Side-chain edits in a minibinder against a small secreted protein from Methylocystaceae

The target was a small secreted protein from Methylocystaceae, and the site lay on a largely helical part of its surface.

Target sequence: MISRRMTILALGLGLGLGAFAQPAVADPNYLEQAISDTKEAIAAGKQMESASFVEHIDDAYDHARSAVWQTPVDPIRKGIKYLRKAAKLAKGTSLDKRIDKATEQAELALEQFQSVK

Starting sequence of the 92-residue minibinder: DTRARILPVFDALRRLDRKYRRIKAAREAARGARLSRREARRLKRQYGRAYRRTLLRGMRRERLSPAERRVALAEAGRDYREFIRRHFPDAD

The two are predicted to dock like this:
Amino acid sequence: MISRRMTILALGLGLGLGAFAQPAVADPNYLEQAISDTKEAIAAGKQMESASFVEHIDDAYDHARSAVWQTPVDPIRKGIKYLRKAAKLAKGTSLDKRIDKATEQAELALEQFQSVK
Amino acid sequence: DTRARILPVFDALRRLDRKYRRIKAAREAARGARLSRREARRLKRQYGRAYRRTLLRGMRRERLSPAERRVALAEAGRDYREFIRRHFPDAD
């Protein structure tokens, strides 16, 4: 009924009016999705919301893996490394000190992703 | 090129990864605790079966050549082990 091949995703950006009449969105921009996820992770980390931080980091990681497969450039690879470190630092305990360090790694990842031209 | 030919297979696998991360998180939220070792093993086995099925189906659907299949299998295997290490460390 809806769209043949693109049911899911695209609604993240085209909210409000965009969702009203348009067909399902073109292929997703995986890098932009990774950037958005990383920003959400940073916001959660600054609020000491470790579960939300980890969820957003994992989402960012998955999207960045798709992005680097599509466009194999070093900034995306480096961003992935920072996301992996952020996840490792944030998992296992709810120590505030570890979340601060994990958030720093997420900020480094964001910088790398945003440097892609 | 080989990367472009394989990308749809990896997209499907990433969607599967996200699905299973969310199943695990939802079960842990419902328990207020991490999954037990037994529960984690069961979910890991479900994931492994779905992963293999999704990979094989994707390679068939995209009509990958033998060389392309070898690349897809190698990369998917690395991704699988990484996902298990990150999300199911206690199920081994």
């Amino acid at each position: 009924m809806i769209s043949r091949r693109m049911t899911i995703l695209a609604l993240g950006l085209g909210l409000g009016l965009g969702a009203f009449a348009q067909p399902a969105v073109a292929d997703p921009n995986y890098l932009e999705q990774a950037i958005s996820d990383t920003k959400e992770a940073i916001a959660a980390g600054k609020q000491m919301e470790s579960a939300s931080f980890v969820e957003h980091i994992d989402d960012a990681y998955d999207h960045a893996r798709s992005a680097v497969w599509q466009t194999p450039v070093d900034p995306i690879r480096k961003g992935i490394k920072y996301l992996r470190k952020a996840a490792k630092l944030a998992k296992g305990t709810s120590l505030d000190k570890r979340i601060d360090k994990a958030t720093e790694q997420a900020e480094l990842a964001l910088e790398q992703f945003q440097s892609v031209k | 090129d080989t990367r472009a030919r394989i990308l749809p297979v990896f997209d499907a696998l990433r969607r599967l990864d996200r699905k299973y991360r969310r199943i695990k998180a939802a079960r842990e939220a419902a328990r207020g605790a991490r999954l037990s070792r037994r529960e984690a093993r069961r979910l890991k086995r479900q994931y492994g079966r779905a992963y293999r099925r999704t990979l094989l189906r994707g390679m068939r659907r995209e009509r990958l050549s033998p060389a392309e299949r070898r690349v897809a299998l190698a990369e998917a295997g690395r991704d699988y082990r990484e996902f298990i290490r990150r999300h199911f460390p206690d199920a081994d």

The target site included an acidic stretch (E55, D58, D59, D62), the aromatic residues Y30, Y61 and W69, and basic residues such as R65, R84 and K91. The binder faced it with helices 1 and 3. All structures and effects on binding described here were computational predictions, not measurements. Each step edited the parent sequence, meaning the best design up to that point, and was compared with it.

Step 1 combined R14→D in helix 1 with E82→Y in helix 3. R14 had only grazed target D62, R65 and S66, while E82 formed a salt bridge with target R84. The pair was predicted to reduce affinity and was dropped. The variant could not be placed reliably on the target. An acid near target D62 or removal of the bridging carboxylate could have been responsible.

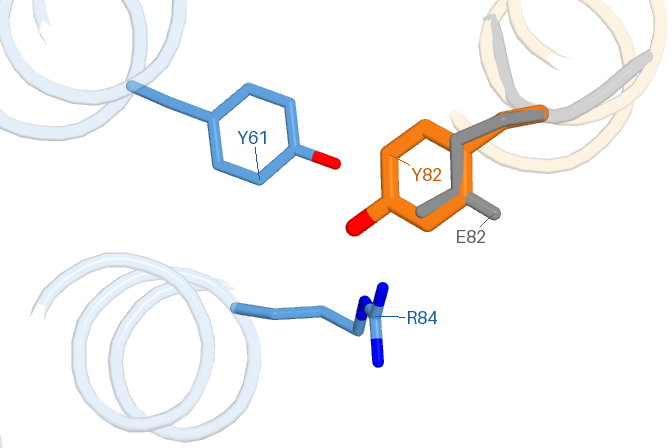
E82→Y overlaid on the parent pose near target Y61 and R84, with the old side chain gray, the new one orange and target residues blue. In every panel, a dashed line is a polar contact in that particular model; only those that persist from model to model count as bonds in the text.

Step 2 made R21→H in helix 1 and E75→F in helix 3. R21 had rested against target D58 and paired with D59 and D62, and E75 lay against target W69. The edits rendered the binder far less potent in the prediction and were not kept. No dependable pose emerged. Histidine, shorter and mostly uncharged, probably replaced arginine poorly among the acids, although E75→F may also have contributed.

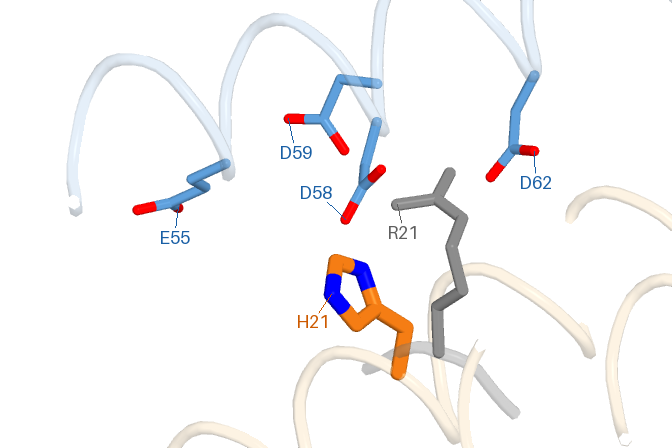
R21→H with target E55, D58, D59 and D62.

Step 3 introduced R3→I and R21→N in helix 1. R3 had touched target W69 and made a backbone hydrogen bond with it, while R21 engaged the acidic stretch. The modelled result was a large loss of binding, so the parent sequence stood. The pose was uncertain, but neutral asparagine could not have preserved the salt bridges of R21.

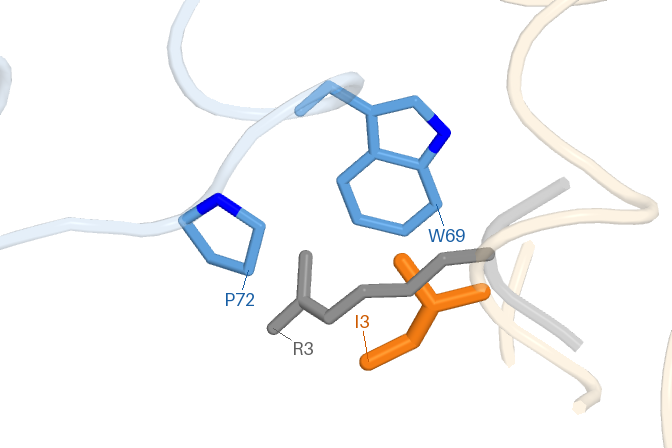
R3→I overlaid on the parent pose, with target W69 and P72.

Step 4 paired D17→K in helix 1 with H87→R in helix 3. D17 had sat near the like charge of target D62, and H87 only brushed target D58 and K91. The variant was predicted to be a far better binder and became the parent sequence. K17 formed a salt bridge with target D62, while R87 bridged to D58 and lay against V54. The pose shifted, bringing L7 against target S66 and giving R14 a hydrogen bond to target H63. The R3 backbone bond was lost, as were the bridges from R21 to target D62 and R22 to target D59. Better charge complementarity was the likely cause of the gain, though neither edit was tested alone.

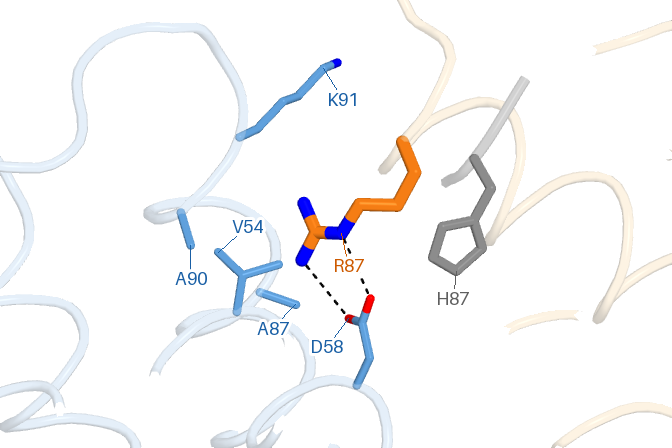
H87→R with target V54, D58, A87, A90 and K91.

Step 5 made R22→Y in helix 1 and P89→Q in a loop. R22 now paired with target E55, whereas P89 had no stable contact. Given these edits, the binder was expected to bind worse, and they were discarded. Q89 hydrogen-bonded to target K91, but Y22 found no lasting partner, and the packing of R21 on target E55 and R87 on target V54 disappeared. The new bond apparently did not offset these losses.

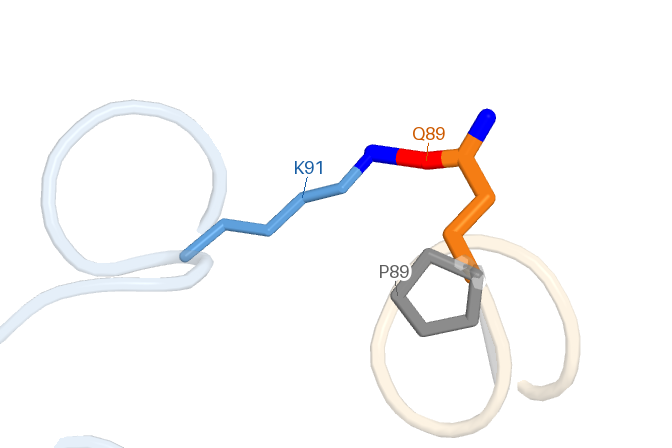
P89→Q with target K91.

Step 6 combined R14→K with R86→Y in helix 3. R14 had lain against target D62 and H63, hydrogen-bonding to the latter, and R86 bridged to target D58 and touched target A87. The combination was computed to be strongly affinity-reducing and was set aside. No reliable pose was obtained. Tyrosine lacks the charge for a salt bridge and lysine lacks arginine's broad hydrogen-bonding group, so either edit could have mattered.

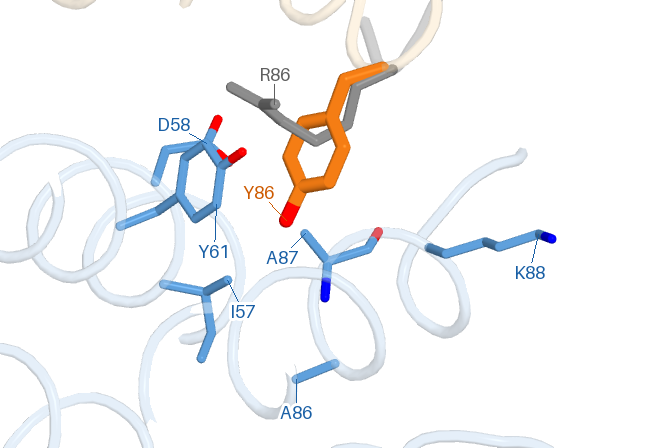
R86→Y overlaid on the parent pose, with target I57, D58, Y61, A86, A87 and K88.

Step 7 introduced D11→P in helix 1 and R87→K. D11 had touched and hydrogen-bonded to target Y30, while R87 contacted target V54 and D58. The edits left the binder with far lower predicted potency and were not retained. Its placement was unresolved. Proline could have distorted the helix as well as removing the hydrogen bond, so little could be concluded about lysine at position 87.

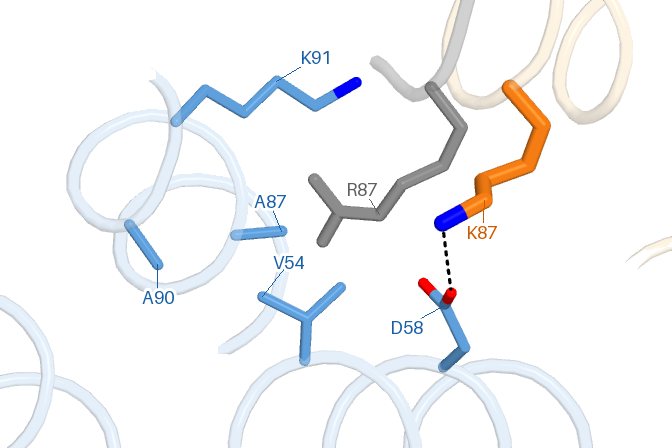
R87→K with target V54, D58, A87, A90 and K91.

Step 8 made R21→V and R87→N. R21 had touched target E55 and paired with D58 and D59, and R87 also paired with target D58. Adopting both brought a large predicted loss of binding, and the parent sequence was kept. There was no trustworthy pose to inspect, but taking positive charge from both helices probably weakened their attraction to the acidic stretch.

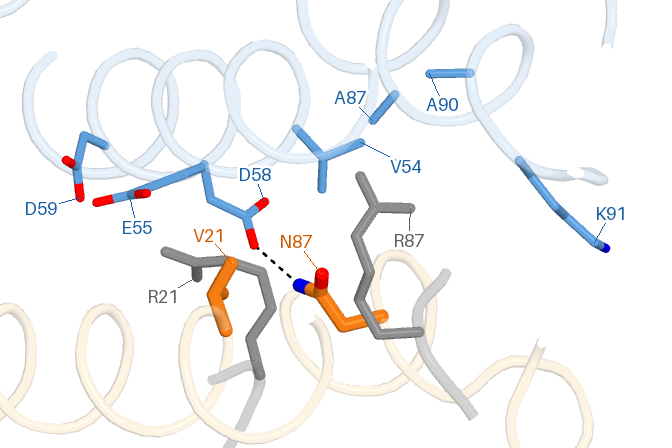
R21→V and R87→N with target V54, E55, D58, D59, A87, A90 and K91.

Step 9 paired L7→R in helix 1 with R85→S in helix 3. L7 had nestled against target Y30, S66 and W69, while R85 scarcely reached target K91. The variant was modelled as a much worse binder and was dropped. Although it could not be positioned with confidence, a charge in place of leucine's nonpolar contact with the aromatic rings offered a plausible explanation.

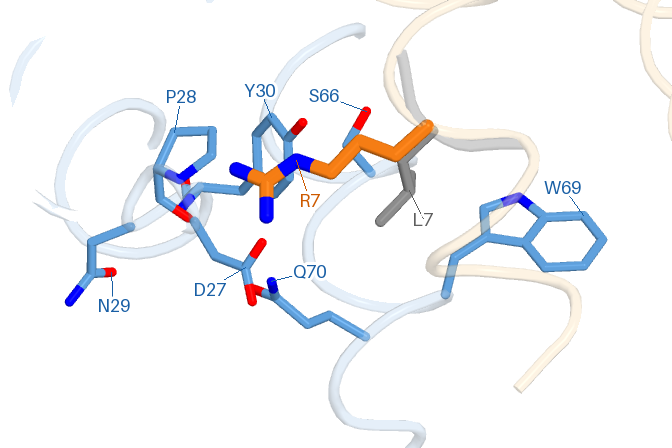
L7→R overlaid on the parent pose, with target D27, P28, N29, Y30, S66, W69 and Q70.

Step 10 combined R34→S in a loop with R87→Y. R34 had rested on target T93, and R87 touched target V54 and bridged to D58. With these edits the binder was expected to bind far worse, and neither was kept. In a shifted pose, S34 had no stable contact and Y87 hydrogen-bonded to target D58. D79 gained a bridge to target R65 and E82 met target Y61, while R21 no longer lay against target E55. A neutral hydrogen bond may have been a poor substitute for the salt bridge.

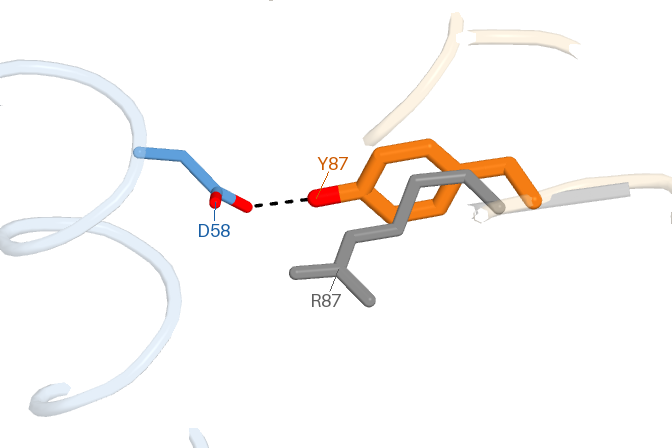
R87→Y with target D58, the old binder overlaid on the new pose.

Step 11 made the single edit R78→E in helix 3, where R78 had been close to the like charge of target R65. The edit was predicted to lower affinity and was not adopted. E78 only grazed target R65, without a salt bridge, and R86 gained contact with target Y61. These contacts did not explain the decline.

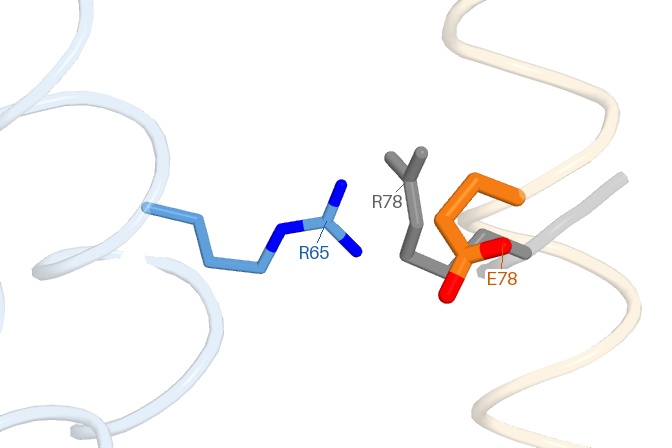
R78→E with target R65.

Step 12 introduced A25→R in helix 1 and R34→P. A25 had lacked a steady partner, and R34 touched target T93. The edits rendered the binder more potent in the prediction, and both entered the parent sequence. R25 lay against target E55 in a salt bridge, R21 also gained a bridge to E55, and P34 made no lasting contact. Extending the basic face of helix 1 was a likely benefit, although proline could also have helped by stiffening the loop.

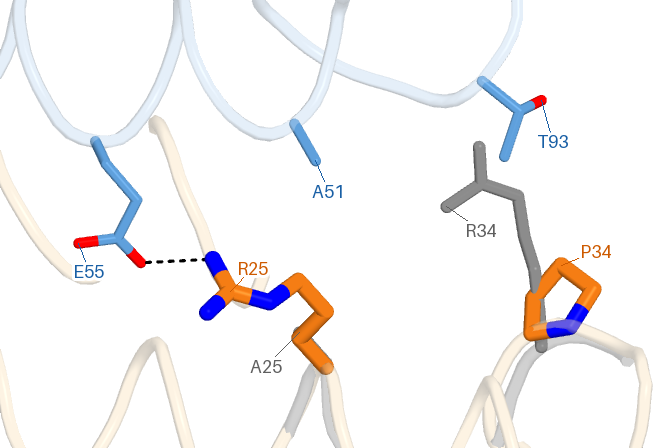
A25→R and R34→P with target A51, E55 and T93, the old binder overlaid on the new pose.

Step 13 made R14→N, replacing the arginine that touched target D62 and hydrogen-bonded to H63. The computed result was a large loss of binding, so R14 stayed. N14 still touched target D62 but no longer reached H63. As the pose shifted, R21 gained a bridge to target D62 but lost its packing on E55, and R87 left target V54. Arginine's reach and charge thus seemed important at position 14.

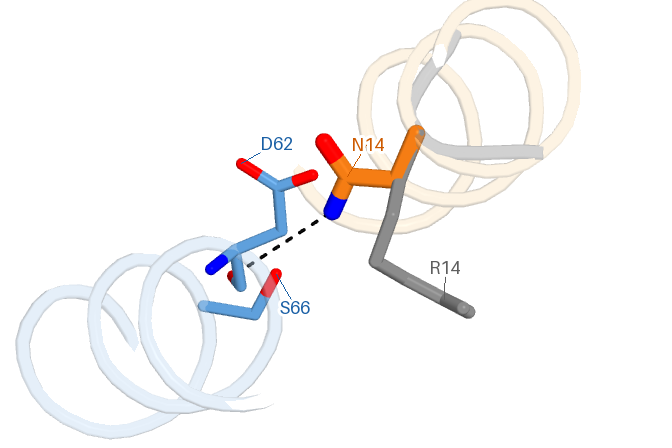
R14→N with target D62 and S66, the old binder overlaid on the new pose.

Step 14 made D79→K in helix 3, where D79 had sat near the like charge of target D62. The variant was predicted to be a far worse binder and was discarded. K79 did form a salt bridge with target D62, and F10 gained contact with target W69. However, the pose shifted, and L7, R21 and R25 lost their packing on target Q70, D58 and E55, respectively. The new pair may have come at the expense of the wider fit.

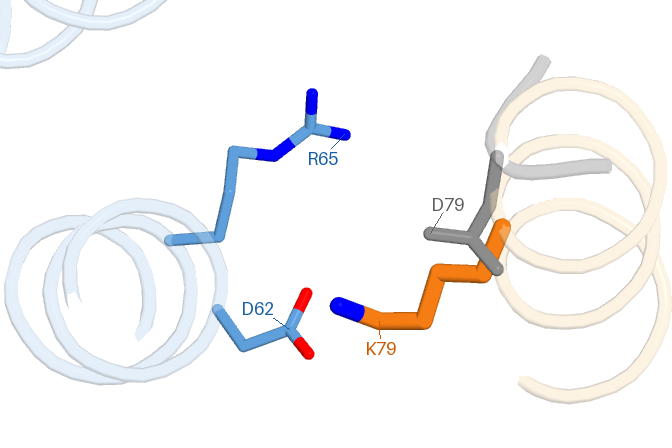
D79→K with target D62 and R65.

Step 15 tested R3→I alone, at a position that lay against target W69. Given this edit, the binder was expected to bind worse, and R3 was retained. I3 still touched target W69, and in a shifted pose L7 and F10 gained contact with that ring while V71 lost it. E82 gained a bridge to target R65, and R25 lost its packing on target E55. These mixed changes gave no clear reason for the result.

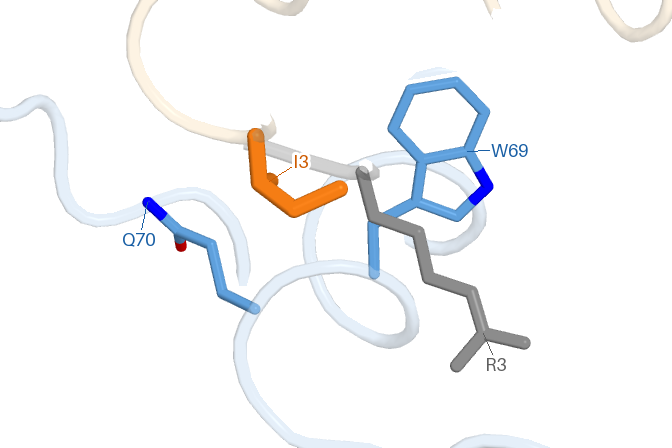
R3→I with target W69 and Q70.

Step 16 made R86→T, replacing the arginine that paired with target D58 and touched target A87. The edit was computed to reduce affinity sharply and was rejected. No dependable pose was found. Threonine is short, neutral and less favorable in a helix, and the result suggested that R86 was an anchor of the interface.

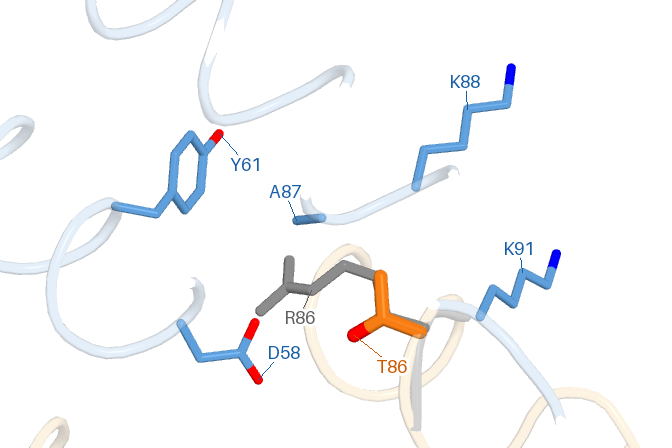
R86→T overlaid on the parent pose, with target D58, Y61, A87, K88 and K91.

Step 17 combined R18→G in helix 1 with R86→K. These arginines had formed salt bridges with target D59 and D58, respectively. The edits made the binder far less potent in the model and were not carried forward. The binding geometry was uncertain. Glycine removed a charge and may have loosened helix 1, so whether lysine could serve at position 86 remained open.

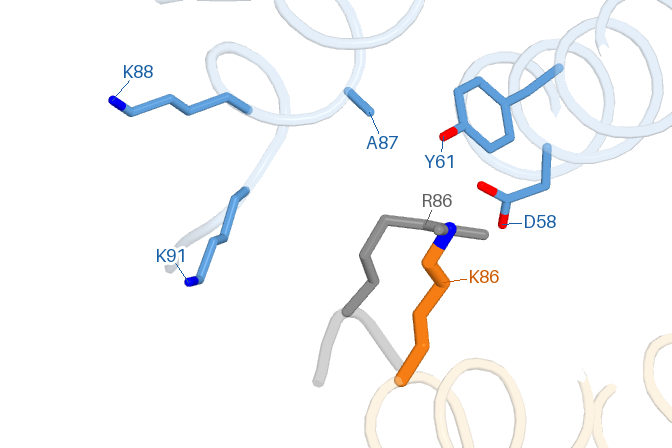
R86→K with target D58, Y61, A87, K88 and K91.

Step 18 made I84→V in helix 3, where the binder's isoleucine had no stable contact with the target. The result was a predicted improvement in binding, and the variant became the parent sequence. V84 likewise had no steady partner, so the contacts did not explain the gain. The smaller side chain may have adjusted packing within the binder.

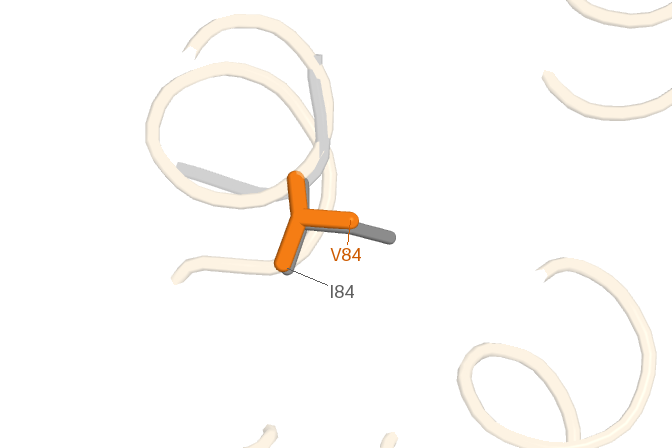
I84→V, with no target residue close enough to be drawn.

Step 19 made V71→L in helix 3, where V71 by then had no lasting target contact. The change was predicted to be about neutral, and the parent sequence was kept. L71 only brushed target W69. D79 gained a bridge to target R65 while K17 came near that same positive charge, effects that may have offset each other.

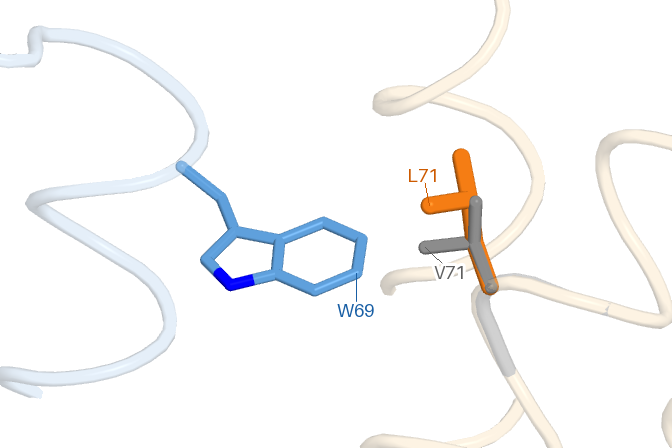
V71→L with target W69, the old binder overlaid on the new pose.

The best design overall came from step 18 and carried D17→K, A25→R, R34→P, I84→V and H87→R. It was predicted to bind far better than the starting design, and its interface was modelled with confidence.

Final sequence: DTRARILPVFDALRRLKRKYRRIKRAREAARGAPLSRREARRLKRQYGRAYRRTLLRGMRRERLSPAERRVALAEAGRDYREFVRRRFPDAD

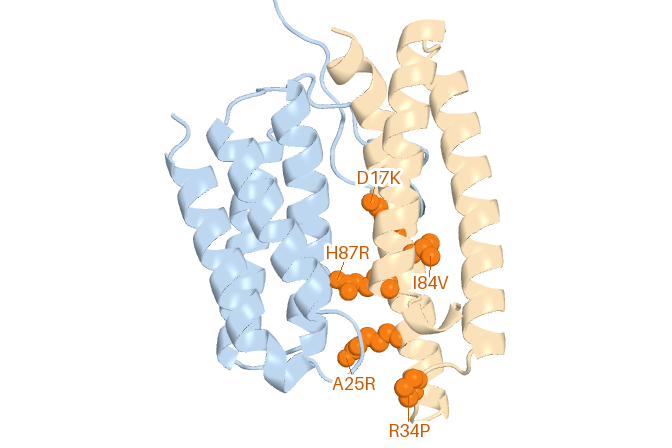
The whole final complex, with the target pale blue, the binder pale orange and side chains that differ from the start as orange spheres.

The predictions favored long, positively charged side chains facing the target's acidic stretch. In helix 1 of the final binder, K17 paired with target D62, R18 with D59, R21 with E55, D58 and D59, and R22 with E55. R14 hydrogen-bonded to target H63, and R25 now rested on target A51. In helix 3, R86 and R87 both paired with target D58, and R87 also touched target V54 and hydrogen-bonded to the backbone of target A87 and A90. Single edits supported arginine at binder positions 14 and 86, whereas the evidence for the rest of this basic face came from paired edits.

The favored interface also covered the target's aromatic residues. Binder R3, E75 and the nonpolar I6, L7 and F10 lay against target W69, while L7 and the hydrogen-bonding D11 met target Y30. Acids suited binder positions 75 and 82, which paired with target R65 and R84, and E82 also hydrogen-bonded to target Y61. The predictions argued against shortening or neutralizing the arginines facing the acidic stretch and, less directly, against a charge at position 7 or proline or glycine within helix 1. They also did not favor reversing every like-charge pair: reversal accompanied a large predicted gain at binder position 17, but lowered predicted binding at positions 78 and 79.